The target is a helix-turn-helix domain-containing protein from Actinomycetes, possibly just one domain of it.

Target sequence: MNSERLSGLGLEPVLTTSELAEYLGVHVQAIYDLRTDGRGPAGMRVGREIRYRVSDVIRWLDGIHESQAVPAFGGEA

Starting antibody Fv, with heavy and light chains each numbered sequentially: VH: QVQLQQPGAEVVKPGASVRLSCKASGYTFARHKMNWVKQRPGQGLEWIGNIFTRFNRINHNEKFKSKATLTADTSSSTAYMQLSSLTSDDSAVYYCAREDTDYGDLDYWGQGTTLTVSS VL: DVQMTQSPASLSVSVGETVTITCRASENISIMLAWYQQKQGKSPQLLVYAASNLEAGVPSRFSGSGSGTQYSLKINSLQSEDFGSYYCQHIYNDPYTFGSGTKLEIK

Folding the sequences together gives this model.
């Protein structure tokens, strides 16, 4: 069942670990490391399979922006 | 019920090219990388490369980058490997193998195609 | 590239014995290692994924272990159907190289 049919059922698409790794340009081990450290997107276990909702990946991406060192901005305020 | 079907044998002349096929069934073809593995008679396994059809991403063992071209046809659920400029060193069994989506292991293997490069 | 050193190259043993096959990686592969069995004239079959997890249908006399650079496959109480060749493979980074193999023969 493709993503268009899932949307018709009101179900959002999910990614596998290899799909998420490919999207981020990393090896799957990096996804596992993030998961083990609690720093990765929320995942769902279905047996030995791991799935990631696209909405959870987006939320995670929004939350992982590196901080900027901007003391000059804080000094001006 | 995952199955990977490969032709049993191919005989080709030196200097020619050959395209080996691997027809998949029983799973969502584009969601799994397809791997190719070479085994010369009495020898071990050599990883050639893989293809991730969903992203059109190909990774090669550098040793095989100029020898092997990996493609796939999602509509027929078939992976292909073209081997060019064939020599006797290319005579081997070539396996296709499905990659697990999460751990990267090769969980299902084809029966292999025995390629003979002979004058 | 990660180099995989597999040992021994061959082993002559009797049914009922316990064997251990080892793979050493040239750098940390973080348990990204699989074990395969290949019987004479057949395709390889997955035995162990992620270093220590048995594939479904694999008898419990097989076990995988290890971390970092050193990994082992152990076969307890060898059966006649266990003779053949065994390969490790790392799946840490490209190229996903195999060990050179271990041929397990009847003594």
């Amino acid at each position: 069942m493709n993503s268009e049919r899932l949307s018709g059922l009101g179900l959002e698409p999910v990614l596998t670990t290899s799909e998420l790794a490919e999207y981020l340009g990393v090896h799957v081990q990096a996804i596992y490391d993030l998961r083990t450290d609690g720093r990765g997107p929320a995942g769902m276990r279905v047996g030995r399979e791991i799935r990631y909702r696209v909405s959870d990946v987006i939320r995670w991406l929004d939350g992982i922006h590196e901080s900027q060192a901007v003391p000059a901005f804080g000094g001006e305020a | 019920q995952v199955q990977l079907q490969q032709p049993g044998a191919e005989v080709v002349k030196p200097g020619a090219s050959v395209r080996l096929s691997c027809k998949a069934s029983g799973y969502t073809f584009a969601r799994h990388k397809m791997n190719w593995v070479k085994q010369r008679p009495g020898q071990g396994l050599e990883w050639i490369g893989n293809i991730f059809t969903r992203f059109n991403r190909i990774n090669h063992n550098e040793k095989f980058k100029s020898k092997a071209t990996l493609t796939a046809d999602t509509s027929s659920s078939t992976a292909y490997m073209q081997l060019s400029s064939l020599t006797s060193d290319d005579s081997a069994v070539y396996y296709c193998a499905r990659e697990d989506t999460d751990y990267g292991d090769l969980d299902y293997w084809g029966q292999g195609t025995t390629l003979t490069v002979s004058s | 590239d990660v180099q995989m050193t597999q040992s021994p190259a061959s082993l002559s043993v009797s049914v009922g014995e316990t064997v251990t096959i080892t793979c050493r990686a040239s750098e940390n592969i973080s348990i990204m290692l699989a074990w395969y069995q290949q019987k004479q004239g057949k395709s390889p079959q997955l035995l162990v994924y992620a270093a220590s997890n048995l594939e479904a249908g694999v008898p419990s006399r097989f076990s995988g272990s290890g971390s970092g650079t050193q990994y082992s496959l152990k076969i307890n109480s060898l059966q006649s159907e266990d003779f053949g060749s065994y390969y490790c493979q790392h799946i840490y980074n490209d190229p996903y190289t195999f060990g050179s193999g271990t041929k397990l023969e009847i003594k």

All structures and binding outcomes here are computed predictions, and none has been tested by experiment.

Heavy F52, in CDR-H2 of the starting design, lies against the target's helical residues S18, E19 and E22. What is heavy F52R likely to do to binding?

Likely diminish it. The variant cannot be placed on the target with confidence, so its contacts are unknown. Arginine might seem a natural partner for glutamates, but heavy R54 and R57 already pair with them, and this position probably needs the flat surface of a ring. The starting sequence remains the working design.

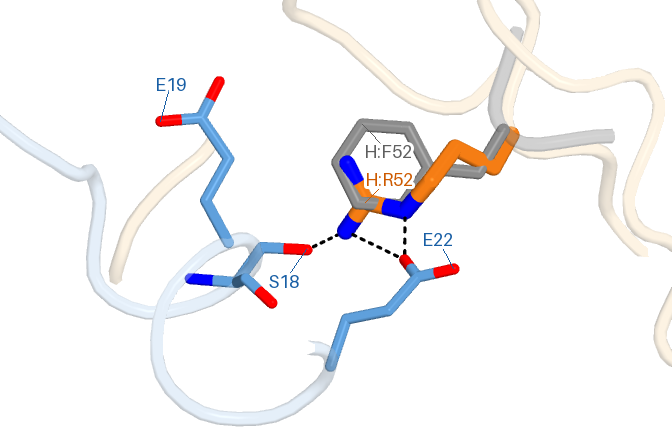
Heavy F52R is shown beside target S18, E19 and E22, with the old side chain gray, the new one orange and the target's residues blue. In every panel, a dashed line is a polar contact in that particular model; only those that persist from model to model count as bonds in the text.

In CDR-H3, heavy D102 hydrogen-bonds to target T17 and the backbone of I50, touches E49 and forms a salt bridge with R51. Heavy Y103 rests on target Y32. Is there any predicted binding benefit from heavy D102V together with heavy Y103F?

None. The pair is a large predicted liability and is dropped. No reliable bound arrangement emerges. Valine cannot make aspartate's side-chain hydrogen bonds or salt bridge, which makes D102V the likelier cause, though the edits are not tested separately.

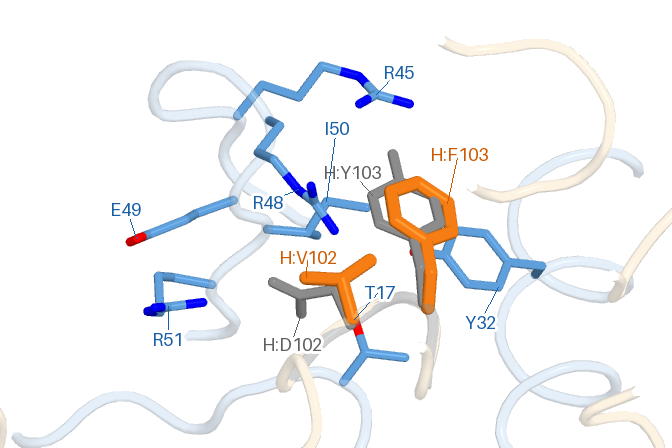
Heavy D102V and Y103F are laid onto the earlier design's pose, near target T17, Y32, E49, I50 and R51.

Heavy Y103V on its own replaces the ring that meets target Y32 with a short, branched side chain. What happens to binding in this variant?

It likely stays about where it is, and the working design keeps its tyrosine. Valine only grazes Y32, so this aromatic contact appears to contribute little. That also strengthens the suspicion that losing D102 harmed the previous design.

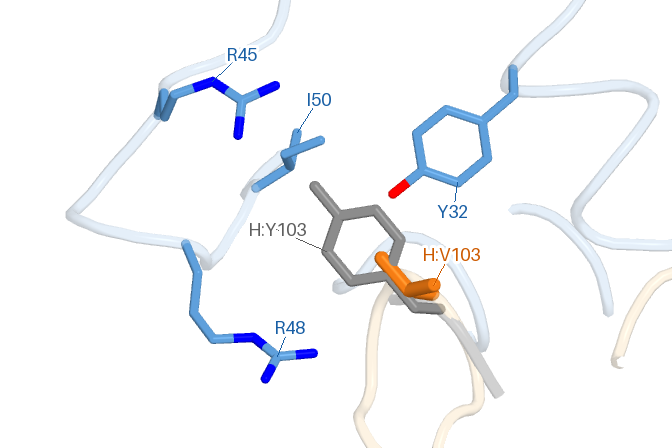
Heavy Y103V is shown with target Y32, R45, R48 and I50.

Light M32, in CDR-L1, contacts target Q29. What is light M32F likely to do to binding?

Likely enhance it, and this becomes the working design. Phenylalanine keeps the contact with Q29 and also reaches V28 and Y32 on the same helix. Elsewhere, heavy T101 loses a hydrogen bond to S18, while heavy D102 loses its bond to the T17 backbone and its salt bridge with R51. A broad, rigid ring covering the helix seems to outweigh those losses.

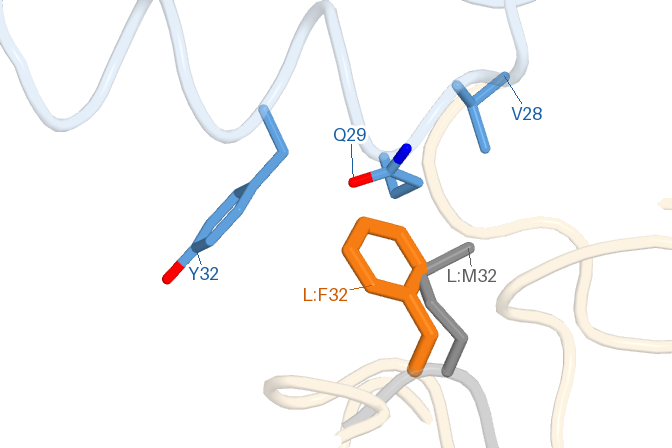
Light M32F is shown with target V28, Q29 and Y32.

Heavy F52 still lies across target S18, E19 and E22. Is there any predicted binding benefit from heavy F52T?

None. It is a severe predicted liability, so F52 stays. The variant has no dependable placement on the target. With both a long, charged residue and a small, polar one faring poorly here, the simplest inference is that the ring's bulk and shape matter.

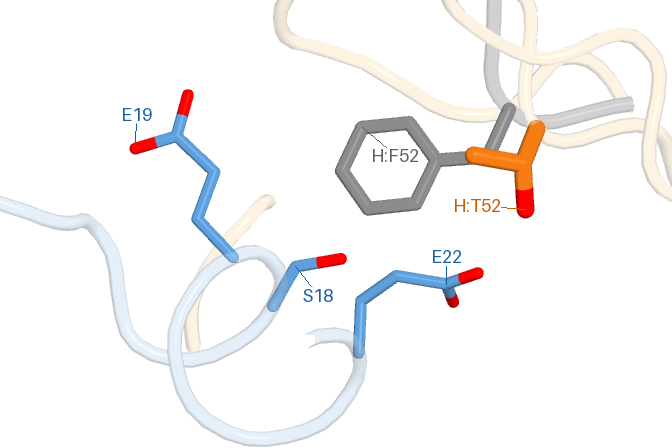
Heavy F52T is shown with target S18, E19 and E22.

Heavy T101 sits against target T16, and its backbone hydrogen-bonds to that of S18. Heavy Y103 touches Y32. What happens to binding with heavy T101R and Y103H together?

It likely goes down sharply, and neither edit is kept. How the variant would bind is uncertain. A long arginine may not fit where the two backbones come so close, and the earlier tolerance of valine at 103 points toward T101R. Histidine could behave differently from valine, however, so the cause remains open.

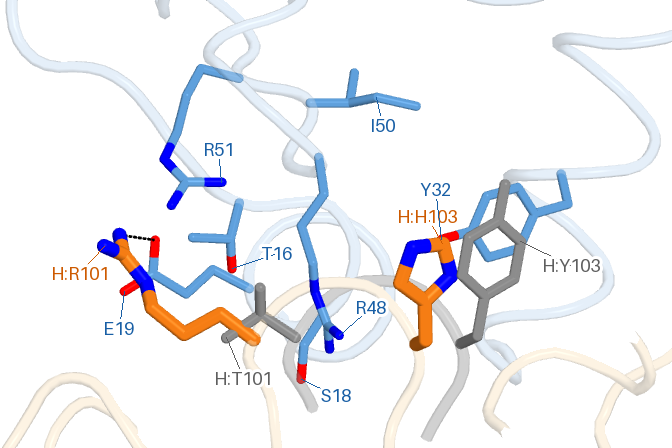
Heavy T101R and Y103H are shown with target T16, S18, E19, Y32, R48, I50 and R51.

Heavy F55, in CDR-H2, leans on target E19 and E22, while light A56, in CDR-L2, just brushes R48. What are heavy F55K and light A56Y together likely to do to binding?

Likely diminish it greatly, so the working design is unchanged. There is no trustworthy complex to inspect. As at heavy 52, a positive charge may be a poor substitute for a ring over these glutamates, but a bulky tyrosine near R48 could also be responsible.

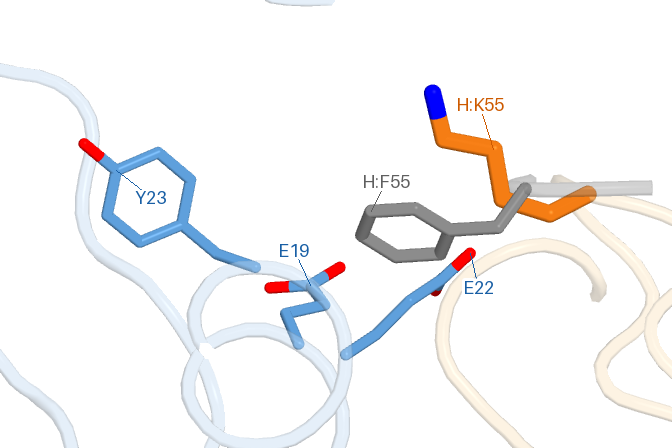
Heavy F55K is shown with target E19, E22 and Y23.

Light N93, in CDR-L3, makes only glancing contact with target H27. Is there any predicted binding benefit from light N93S?

No benefit and no harm are predicted, and N93 stays. Serine has no lasting contact with the target. Asparagine was probably contributing too little for its loss to matter.

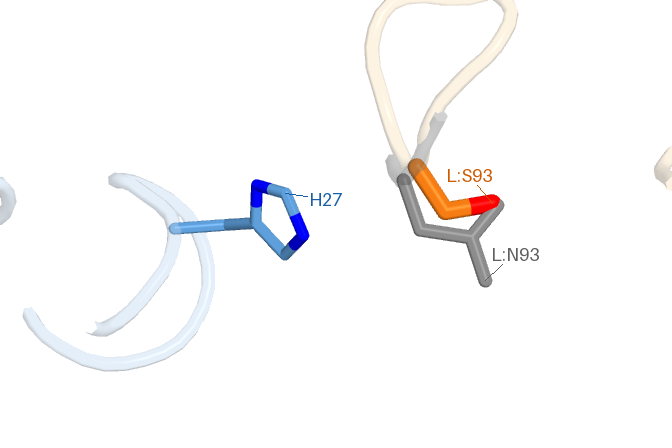
Light N93S is shown with target H27.

In the same loop, light I91 has no consistent contact with the target, and light D94 only skims H27. What happens to binding with light I91T and D94Y together?

It likely goes up substantially, and both edits enter the working design. Y94 settles against H27, which T91 touches lightly. Their neighbours join in: the backbone of light Y92 hydrogen-bonds to H27, and light Y96 both presses against it and hydrogen-bonds to it. CDR-L3 appears to form an aromatic and polar cradle for the histidine, although neither edit can be credited alone.

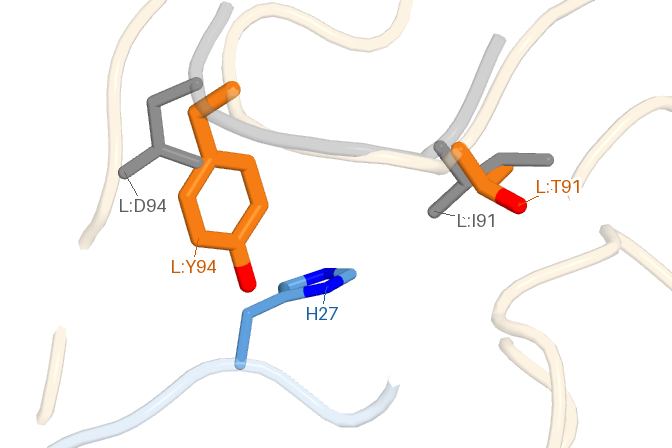
Light D94Y and I91T are shown with target H27.

Light I31, in CDR-L1, lies against target Y32, and light Y96 has its ring contact and hydrogen bond with H27. What are light I31L and Y96F together likely to do to binding?

Likely diminish it greatly, and both are discarded. Leucine scarcely reaches Y32. Phenylalanine still meets H27 but, lacking a hydroxyl, loses the hydrogen bond. Each edit is chemically conservative, yet each weakens a contact, and either or both could explain the drop.

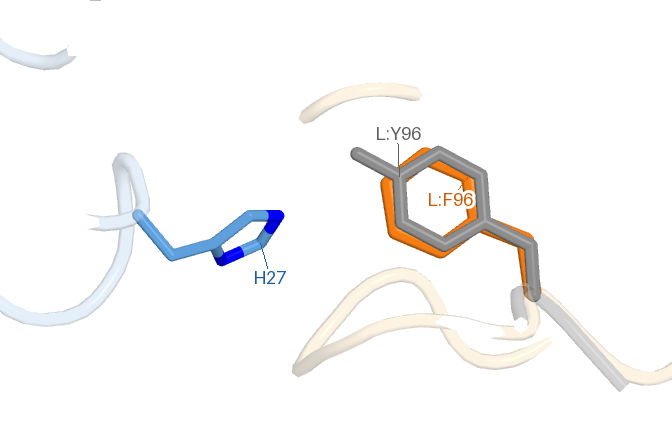
Light Y96F is shown with target H27.

Light F32 spans target V28, Q29 and Y32. Now that CDR-L3 engages H27, is there any predicted binding benefit from returning to methionine with light F32M?

None. It is a major predicted liability, so F32 stays. Methionine again contacts only Q29. The hold on H27 apparently cannot make up for uncovering V28 and Y32, and a flexible, nonpolar side chain seems unable to stand in for the ring.

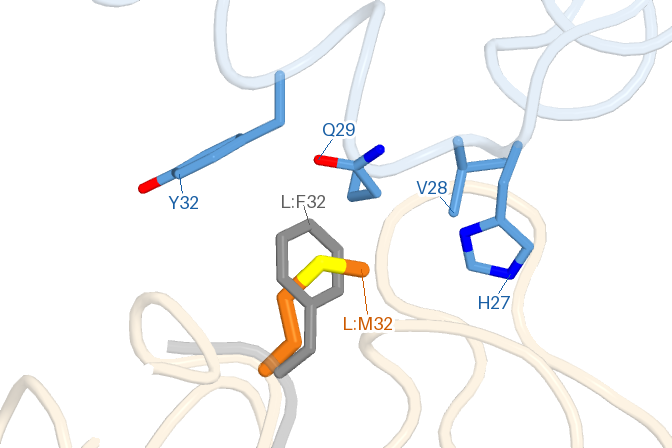
Light F32M is shown with target H27, V28, Q29 and Y32.

Light F32Q puts a polar amide in place of that same ring over V28, Q29 and Y32. What happens to binding in this variant?

It likely goes down steeply, and the edit is set aside. Glutamine makes only faint contact with Y32. Heavy R57 also loses its close fit against E22, as does light Y96 against H27. Heavy T101 regains its hydrogen bond to S18, and heavy D102 regains contact with T17 and its backbone. Those gains accompany a much poorer prediction, again suggesting that covering this helix matters more.

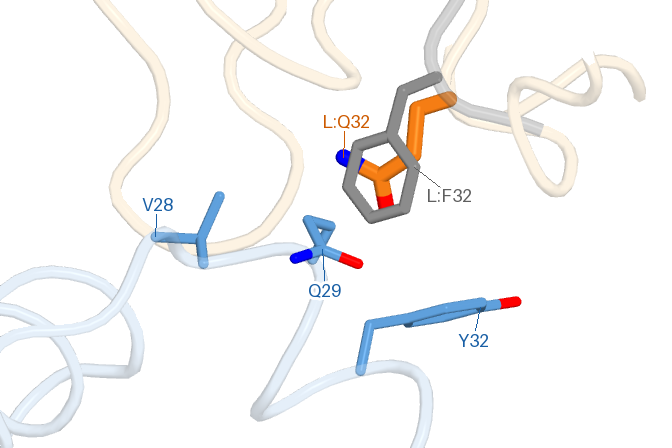
Light F32Q is shown with target V28, Q29 and Y32.

Heavy D100, in CDR-H3, forms a salt bridge with target R48. What is heavy D100G likely to do to binding?

Likely enhance it, and the edit joins the working design. Glycine gives up the salt bridge and only brushes S18. The backbone hydrogen bond to H27 now comes from light T91 instead of light Y92, and heavy R57 sits less snugly against E22. These contacts do not clearly explain the gain. Since heavy D105 and light E55 also pair with R48, D100 may be redundant, and glycine may relieve charge crowding or let the loop relax.

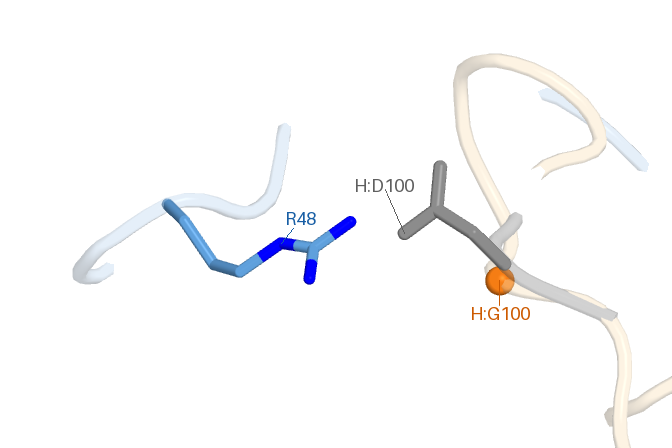
Heavy D100G is shown with target R48.

Heavy R31, in CDR-H1, hydrogen-bonds to the backbone of target V14 and forms a salt bridge with E19. Is there any predicted binding benefit from heavy R31H?

None. It is a predicted liability, and R31 is retained. Histidine rests against E19 but makes neither polar interaction, and the restored fit of heavy R57 against E22 does not compensate. Arginine's reach and charge probably let it link V14 and E19 as a shorter, mostly neutral residue cannot.

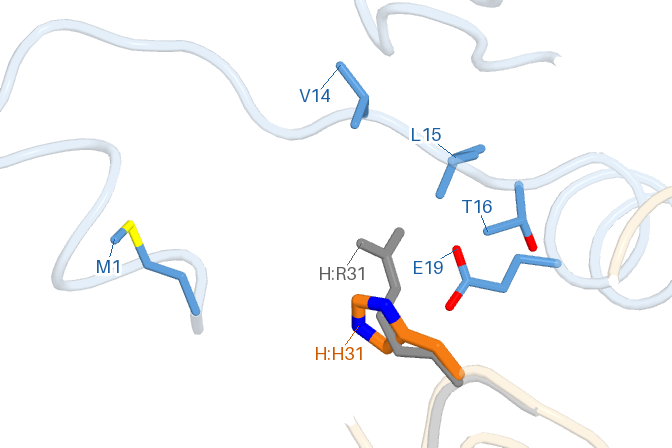
Heavy R31H is shown with target M1, V14, L15, T16 and E19.

Light F32K exchanges the ring on target V28, Q29 and Y32 for a long, positively charged side chain. What happens to binding in this variant?

It likely goes down a long way, so phenylalanine is kept. No convincing bound position is found. These target residues offer lysine no opposite charge, and like methionine and glutamine, it lacks the aromatic face that seems to suit them.

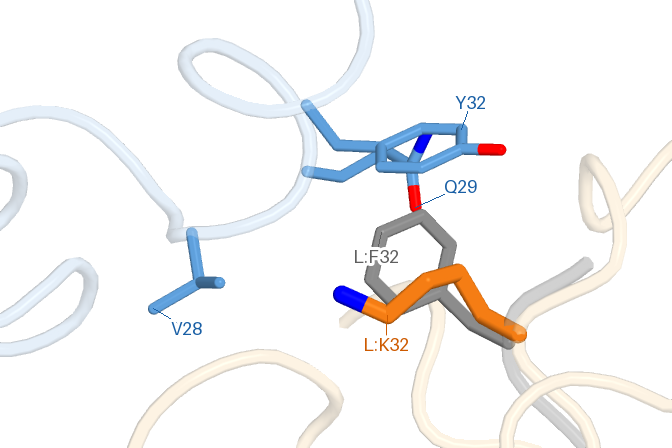
Light F32K is shown with target V28, Q29 and Y32.

The best design overall carries heavy D100G and light M32F, I91T and D94Y. Its interface is predicted with confidence, and its predicted binding is far better than that of the starting design.

Final sequence: VH: QVQLQQPGAEVVKPGASVRLSCKASGYTFARHKMNWVKQRPGQGLEWIGNIFTRFNRINHNEKFKSKATLTADTSSSTAYMQLSSLTSDDSAVYYCAREGTDYGDLDYWGQGTTLTVSS VL: DVQMTQSPASLSVSVGETVTITCRASENISIFLAWYQQKQGKSPQLLVYAASNLEAGVPSRFSGSGSGTQYSLKINSLQSEDFGSYYCQHTYNYPYTFGSGTKLEIK

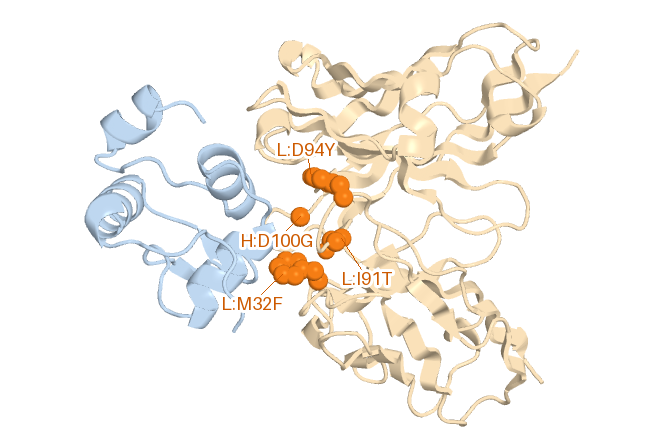
The whole final complex is shown with the target pale blue, the binder pale orange and the side chains that differ from the start as orange spheres.

For the light chain, the predictions favor phenylalanine at 32 to cover target V28, Q29 and Y32, with I31 alongside. Around target H27, they favor T91 and Y94 as a pair, together with Y96 and its hydrogen-bonding hydroxyl.

For the heavy chain, they favor both rings and positive charges at target E19 and E22: F52 and probably F55 provide surface, while R31, K33, R54 and R57 form salt bridges. In CDR-H3, they support keeping the compact T101 by target T16 and S18, and D102 for hydrogen bonds to T17 and I50, though both were changed only in paired edits. Target R48 is met by heavy D105 and light E55 and Y49, with glycine preferred to aspartate at heavy 100. Heavy 103 tolerates valine, and light 93 tolerates serine.

The predictions argue against trading the rings at light 32 or heavy 52 for flexible, small or charged side chains, even where an opposite charge is nearby. They also argue against replacing heavy R31 with histidine, and against assuming that a conservative swap is harmless or that every salt bridge is worth keeping.